Walking a minibinder across the exposed strand of UPF0102 protein I6B53_06580

The surface to picture is one strand of the target, running from His130 to Glu135, with its backbone free to pair with a neighbor. Beside it lies a second patch: Gly65 and Thr66 in a loop, then Leu68 and Glu69 at the start of a helix. The strand offers backbone hydrogen bonds along its length, a greasy side chain at Ile134, a broad aromatic one at Trp133 and a negative charge at Glu135. Leu68 adds another greasy spot.

The target is UPF0102 protein I6B53_06580 from Actinomycetaceae, and the sequence used may be one domain of it. The binder is a minibinder of 79 residues. Structures and outcomes alike are computed, not measured: each effect reported here rests on how a structure prediction model scores the interface.

Target sequence: MQLSHRKALGRAGEEHAVALLKSAGYEVVQRNWRDGRRGELDIIAETPETTVVVEVRTRIGDLHGTPLESVDERKMRRLRGLAAAWAREHACKTHLRIDVMALTVPSTSRQEAVRQCEAGTVDLDSLGVHLQWIEALQ

Starting binder sequence: RYVLYEAVIRFTETERGRTRPVKQRYHFTLKADASDDEVIAEALEFAEELVRLRPGLRLRQIVIRNLETGEEMEASNFN

In the starting model, the binder's second strand lies along the target strand. The backbones of binder residues Arg25, His27 and Thr29 pair with those of target residues Glu135, Trp133 and Leu131. The binder's first helix covers the other patch, with Phe46, Leu50 and Leu53 all resting against target Leu68. Each variant below is made from the template, meaning the best design so far, and is compared with it.

1. The first variant carries Y26L + T29V, both in the binder's second strand. In the template, Tyr26 hydrogen-bonds to target Gln132 and lies against Gln132 and Ile134. Thr29 pairs with Leu131 through its backbone and also reaches the Leu131 backbone with its side chain. The Y26L + T29V variant is predicted to bind the target worse, so the template stays as it was. Leu26 still touches Gln132 and Ile134 but has no hydrogen bond, while Val29 loses both links to Leu131 and leans on target Leu20 instead. A likely reason is that two polar side chains have given way to greasy ones that cannot hydrogen-bond.

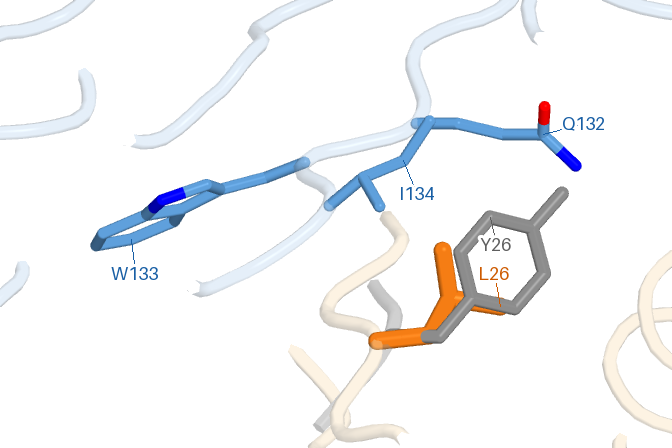
Close-up of Y26L beside target residues Gln132, Trp133 and Ile134, with the old side chain in gray, the new one in orange and the target in blue. Dashes in these pictures mark polar contacts in a single prediction; only those that persist from model to model count as bonds in the text.

2. Next comes L4I + Y26A. Binder Leu4, in the first strand, only grazes target Leu131, and Tyr26 has the Gln132 and Ile134 contacts just described. Following L4I + Y26A, this binder is predicted to bind the target more weakly, and it is set aside. Ile4 now sits firmly against Leu131, but Ala26 has no more than a light touch on Trp133 and Ile134. Alanine is probably too small to replace what the tyrosine ring and hydroxyl provided, though the pairing with L4I leaves some doubt.

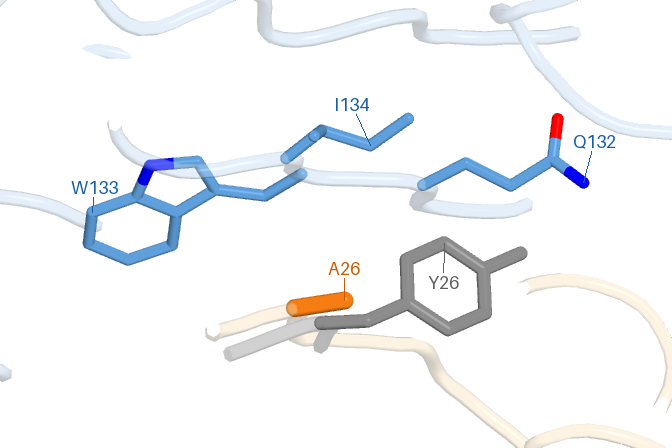
Close-up of Y26A, with target residues Gln132, Trp133 and Ile134.

3. R54Y is a single mutation in the loop after the binder's first helix. Arg54 lies at the edge of the interface, where it makes slight contact with target Gln138. The complex formed by the target and the binder bearing R54Y is predicted to be looser than with the template, which is kept. Tyr54 does gain a contact with target Leu137, as does the neighboring binder residue Gln24. The contacts therefore do not explain the loss.

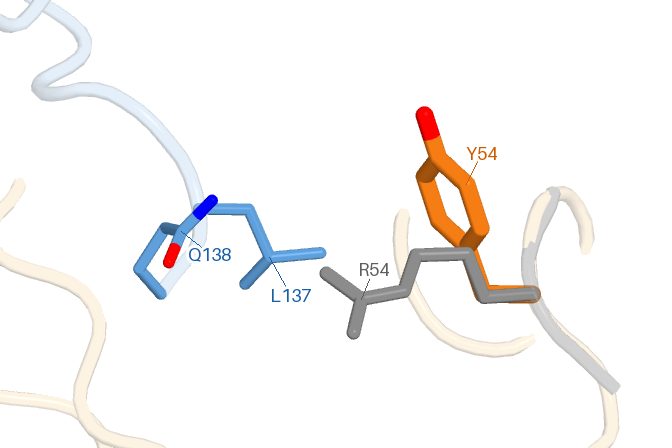
Close-up of R54Y, with target residues Leu137 and Gln138.

4. This variant combines Y26V with L50I. Tyr26 holds Gln132 and Ile134 as before, and Leu50, in the binder's first helix, rests on target Leu68. The Y26V + L50I variant is expected to bind the target worse and is not carried forward. Val26 keeps Ile134 but loses Gln132 altogether, and Ile50 now only skims Leu68. Binder Phe46 picks up a contact with Gln132. Valine has neither the reach nor the hydroxyl of tyrosine, which may be part of the cost, but the two mutations cannot be separated.

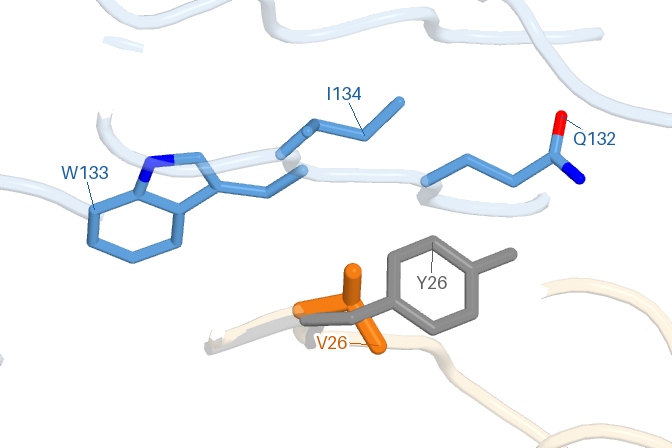
Close-up of Y26V, with target residues Gln132, Trp133 and Ile134.

5. Y2F + S35T changes the binder's first strand and a loop. Tyr2 lies against target Gly128 and His130, whereas Ser35 has no lasting contact with the target. Following Y2F + S35T, this binder is predicted to bind the target about as strongly as before, and the template is retained. Phe2 still meets Gly128 but no longer His130, and Thr35 stays clear of the target. The lost hydroxyl of Tyr2 had no hydrogen bond to the target in the template, so removing it plausibly costs little.

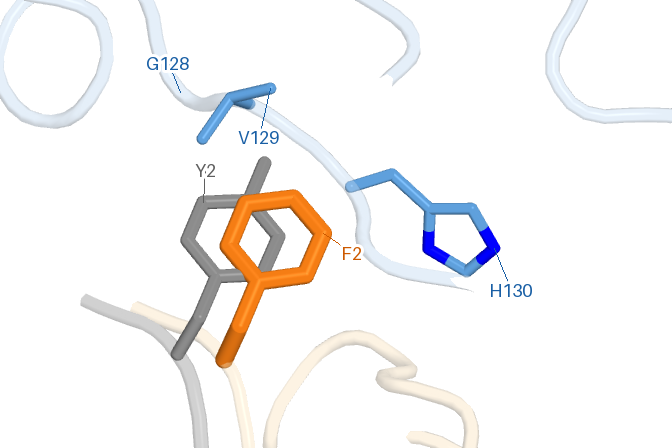
Close-up of Y2F, with target residues Gly128, Val129 and His130.

6. In H27S + L50M, the first mutation is in the middle of the pairing strand and the second is in the helix. His27 pairs with target Trp133 through its backbone and also lies against it, while Leu50 rests on Leu68. The complex formed by the target and the binder bearing H27S + L50M is predicted to be tighter than with the template, and this variant becomes the new template. Ser27 keeps both the backbone pairing and the contact with Trp133, and Met50 touches Leu68 only lightly. Nothing in these contacts accounts for the gain, and neither mutation can be credited alone.

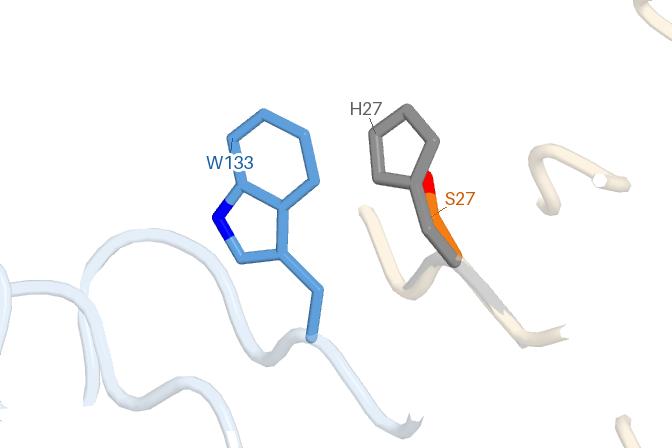
Close-up of H27S, with target residue Trp133.

7. R25K is a conservative mutation in the pairing strand. Arg25 pairs with target Glu135 through its backbone, lies against it, and forms a salt bridge with its acidic side chain. The R25K variant is predicted to bind the target better and becomes the template. Lys25 keeps the backbone pairing and the packing, but the salt bridge no longer appears. The positive charge is still there near Glu135, which fits the pairing being kept, but the contacts do not show why lysine should do better.

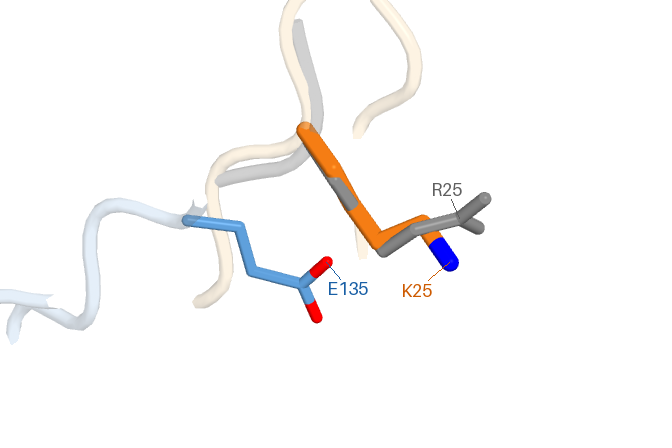
Close-up of R25K, with target residue Glu135.

8. T29F + F46M alters both halves of the interface. Thr29 is bonded to the target strand at His130 and Leu131, and Phe46 fills the space among target Thr66, Leu68 and Ile134. Following T29F + F46M, this binder is predicted to bind the target far more weakly, so the template does not change. The model cannot place this complex reliably, which means the new contacts cannot be read. One possibility is that a bulky phenylalanine crowds the strand where a small threonine sat, but F46M may share the blame.

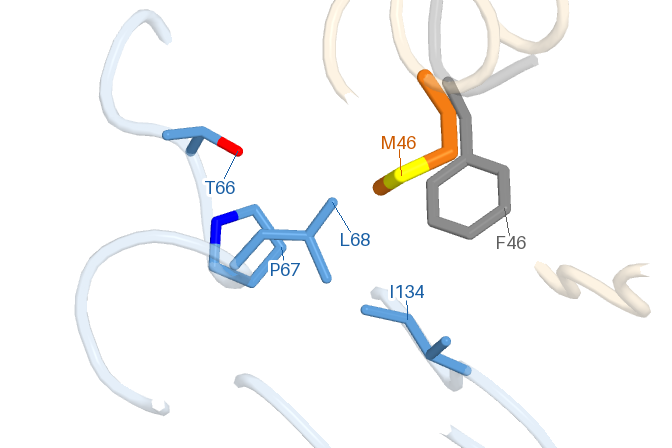
Close-up of F46M, with target residues Thr66, Pro67, Leu68 and Ile134.

9. F46L + R60Q revisits the helix and adds a mutation in the binder's third strand. Phe46 is in contact with Thr66, Leu68 and Ile134, while Arg60 has no lasting contact with the target. The complex formed by the target and the binder bearing F46L + R60Q is predicted to be tighter than with the template, and it takes over as the template. Leu46 touches the same three residues, Gln60 remains away from the target, and binder Glu45 now meets target Gly65. Leucine may suit this spot by staying greasy while taking less room, though R60Q came with it.

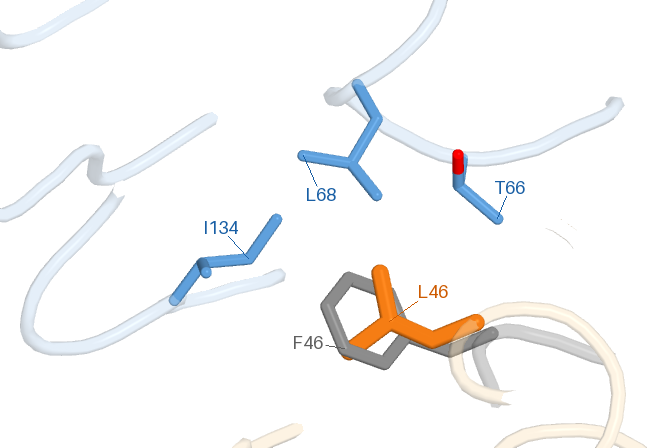
Close-up of F46L, with target residues Thr66, Leu68 and Ile134.

10. L46Y tests the same helix position with a single mutation. Leu46 lies against target Thr66, Leu68 and Ile134. The L46Y variant is predicted to bind the target far worse and is dropped. Tyr46 still reaches all three residues, yet its neighbors suffer: binder Glu42 loses its hydrogen bond to Gln132, and Glu45 loses its contacts with Gly65 and Thr66. A likely reason is that tyrosine brings a polar hydroxyl, as well as extra bulk, into a mostly greasy spot.

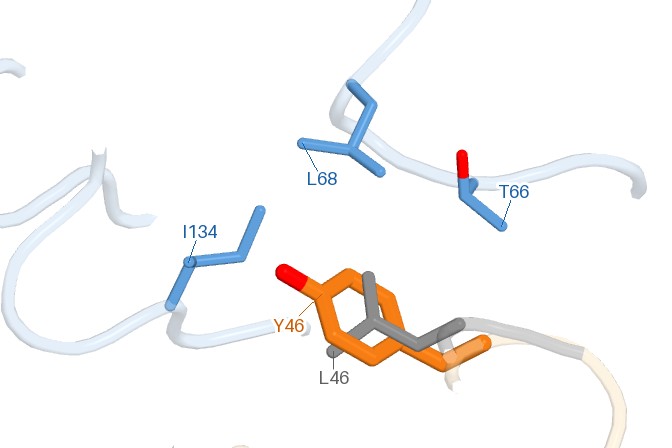
Close-up of L46Y, with target residues Thr66, Leu68 and Ile134.

11. E6K reverses a charge in the binder's first strand. Glu6 has no lasting contact with the target. Following E6K, this binder is predicted to bind the target more strongly, and it is the template from here on. Lys6 forms a salt bridge with target Glu135. The likely reason is simple: a positive side chain attracts this acidic residue, where the old negative one would have been repelled.

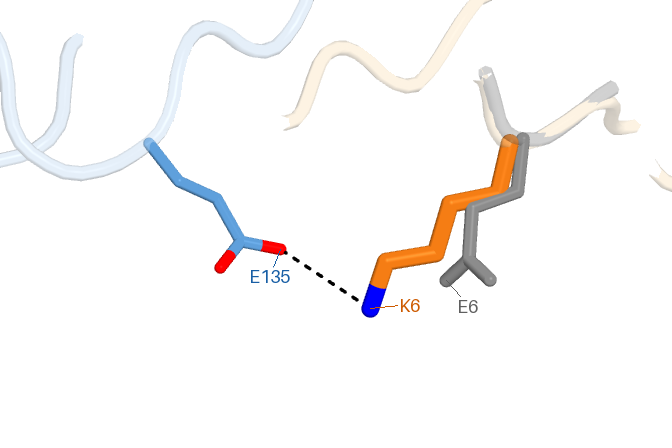
Close-up of E6K, with target residue Glu135.

12. F28D + E49N pairs a mutation in the second strand with one in the helix. Phe28 only brushes target Leu131. Glu49 lies on Leu68, with its negative charge close to the like charge of target Glu69. The complex formed by the target and the binder bearing F28D + E49N is predicted to be far looser than with the template, which remains in place. Asp28 meets His130 and Asn49 hydrogen-bonds to Thr66, but Tyr26 loses Trp133, Glu42 loses its bond to Gln132, and Leu46 loses Thr66. Swapping a large greasy ring for a charged side chain may unsettle the strand, although E49N could also contribute.

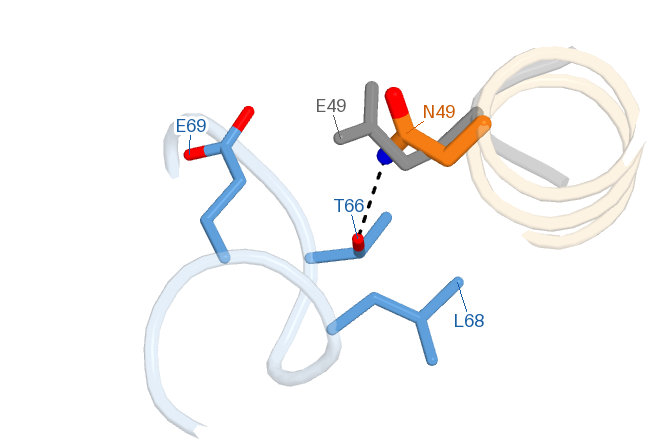
Close-up of E49N, with target residues Thr66, Leu68 and Glu69.

13. Y2M + E45Q touches the first strand and the helix. Tyr2 now lies on Gly128, with its side chain hydrogen-bonded to that residue's backbone. Glu45 bonds to the backbone of Gly65 in the same manner and rests on Gly65 and Thr66. The Y2M + E45Q variant is predicted to bind the target better, and it becomes the template. Met2 moves to His130, while Gln45 keeps every contact Glu45 had. Nearby, Glu49 gains hydrogen bonds to Thr66. Glutamine can evidently make the Gly65 bond without a charge, but the gain cannot be assigned to either mutation.

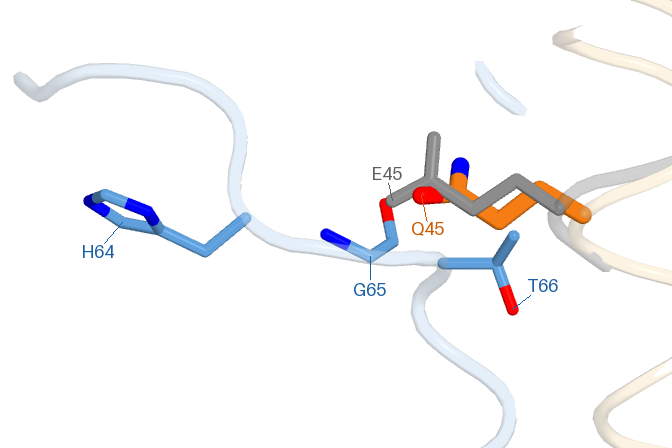
Close-up of E45Q, with target residues His64, Gly65 and Thr66.

14. K25R returns arginine to the pairing strand. Lys25 pairs with target Glu135 through its backbone and lies against it. Following K25R, this binder is predicted to bind the target about as strongly as before, so the template keeps its lysine. Arg25 makes the same contacts. Both side chains are positive, which probably explains why they are interchangeable here.

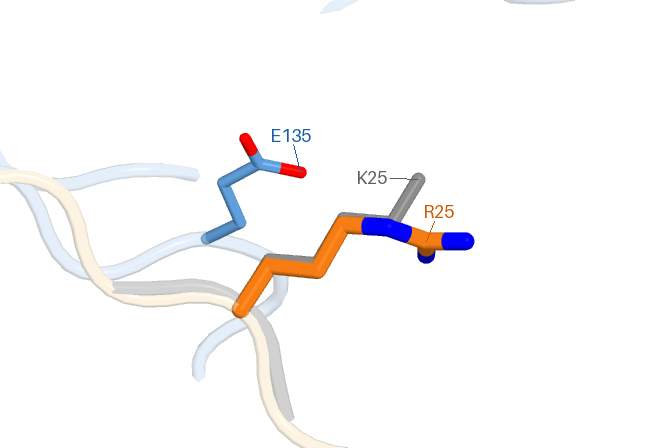
Close-up of K25R, with target residue Glu135.

15. S27L + E49N again joins strand and helix. Ser27 pairs with Trp133 and touches it. Glu49 hydrogen-bonds to Thr66, to both its side chain and its backbone, and still sits near Glu69. The complex formed by the target and the binder bearing S27L + E49N is predicted to be looser than with the template, and it goes no further. Leu27 keeps the pairing and spreads onto Glu135, Asn49 retains only the bond to the Thr66 side chain, and Lys6 loses its salt bridge with Glu135. The greasy leucine may interfere with that charged pair, but E49N clouds the reading.

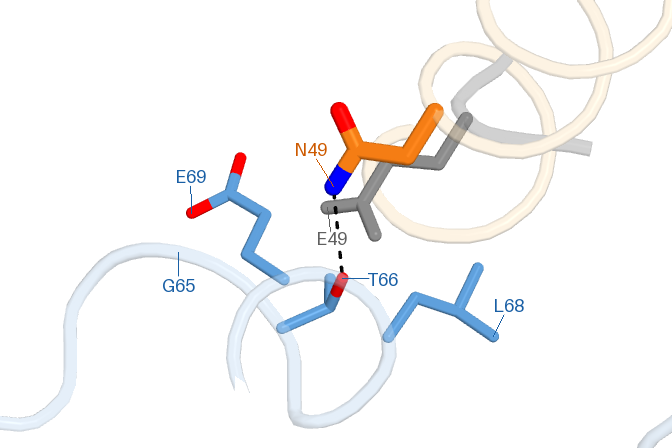
Close-up of E49N, with target residues Gly65, Thr66, Leu68 and Glu69.

16. L4Y + F28L changes two binder residues that make only light contact with the target: Leu4 with Leu20 and Leu131, and Phe28 with Leu131. The L4Y + F28L variant is predicted to bind the target worse, and the template stands. Tyr4 settles on Leu131 and Leu28 touches it as faintly as Phe28 did. Elsewhere, Lys6 loses its salt bridge with Glu135 and Glu42 its hydrogen bond to Gln132. Losing those polar links is a plausible cause, whichever mutation is behind it.

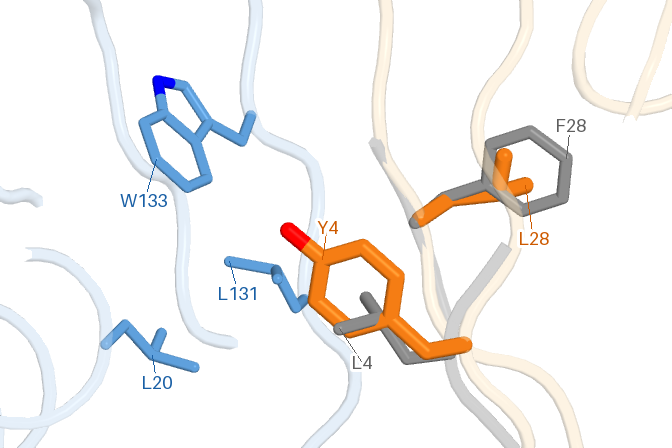
Close-up of L4Y and F28L, with target residues Leu20, Leu131 and Trp133.

17. Y26H + F28L places two mutations in the pairing strand. Tyr26 hydrogen-bonds to Gln132 and lies against Gln132, Trp133 and Ile134, while Phe28 skims Leu131. Following Y26H + F28L, this binder is predicted to bind the target far more weakly, and it is discarded. His26 holds on to Ile134 alone, and Leu28 makes only faint contacts. Lys6 again loses Glu135, and the Gln24 side chain shifts its bond from the Glu135 backbone to that of Ala136. Histidine's smaller ring probably cannot cover what tyrosine did, with F28L a possible accomplice.

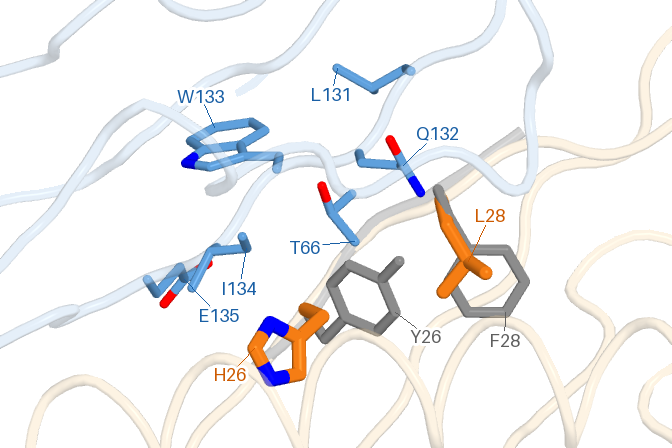
Close-up of Y26H and F28L, with target residues Thr66, Leu131, Gln132, Trp133, Ile134 and Glu135.

18. M2Q is a single mutation near the start of the binder. Met2 lies against target His130. The complex formed by the target and the binder bearing M2Q is predicted to be no different from that with the template, which is left unchanged. Gln2 only brushes Gly128, Val129 and His130. In the helix, Glu49 gives up some of its hold on Thr66 and Arg52 loses a salt bridge with Glu69. Position 2 probably carries little of the binding, since a greasy and a polar side chain fare alike.

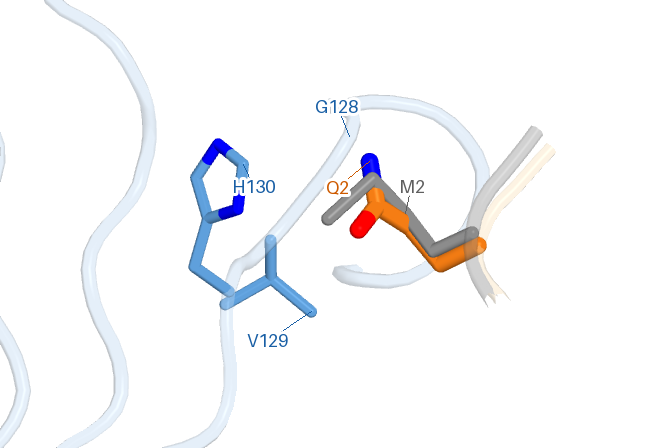
Close-up of M2Q, with target residues Gly128, Val129 and His130.

The best design overall is the Y2M + E45Q variant, which also carries H27S, L50M, R25K, F46L, R60Q and E6K from earlier steps. It is predicted to bind far better than the starting design.

Final binder sequence: RMVLYKAVIRFTETERGRTRPVKQKYSFTLKADASDDEVIAEALQLAEEMVRLRPGLRLQQIVIRNLETGEEMEASNFN

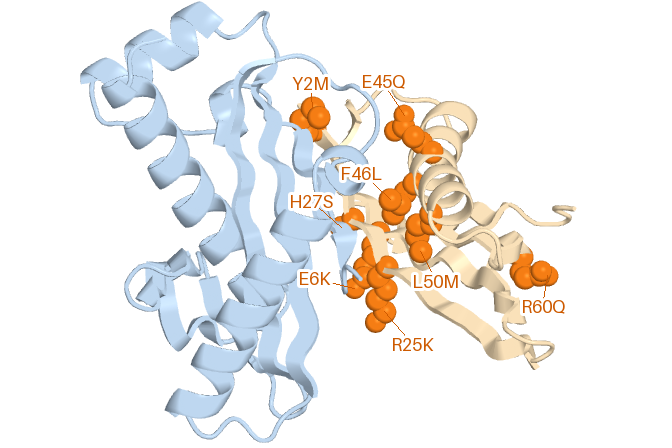
The whole final complex, with the target in pale blue, the binder in pale orange and the side chains that differ from the start as orange spheres.

What this target wants from a binder, as far as the predictions go, is first a strand to pair with residues 131 to 135. Binder positions 25, 27 and 29 supply that pairing through their backbones. Position 26 favors tyrosine, which combines a broad ring with a hydrogen bond to Gln132. Leucine, alanine, valine and histidine all came out worse there, though always alongside another mutation. Threonine looks best at position 29, with the same caution, and serine serves well at 27.

Around Glu135, the predictions favor positive charge. Lysine at position 6 is the clearest case, because E6K was tried alone. At position 25 lysine and arginine both work, with lysine ahead in one context and level in the other.

On the helix, position 46 needs a greasy side chain that fits among Thr66, Leu68 and Ile134. Leucine is the favored choice, and tyrosine, tested alone, is one to avoid. Glutamine at 45 keeps the bond to the Gly65 backbone. Glutamate at 49 is worth keeping despite its closeness to Glu69, since both variants with asparagine did worse, if never in isolation. Glu42, Arg52 and Leu53 also touch the target in the final model but were never changed, so their worth is untested.

Light contact is no license to mutate. Arg54 only grazes the target, yet tyrosine there was predicted to be worse, and every variant that changed Phe28 lost ground, always in company. Position 2, by contrast, is forgiving. Finally, a new contact is not a gain in itself: several losing variants added one while loosening hydrogen bonds or salt bridges nearby.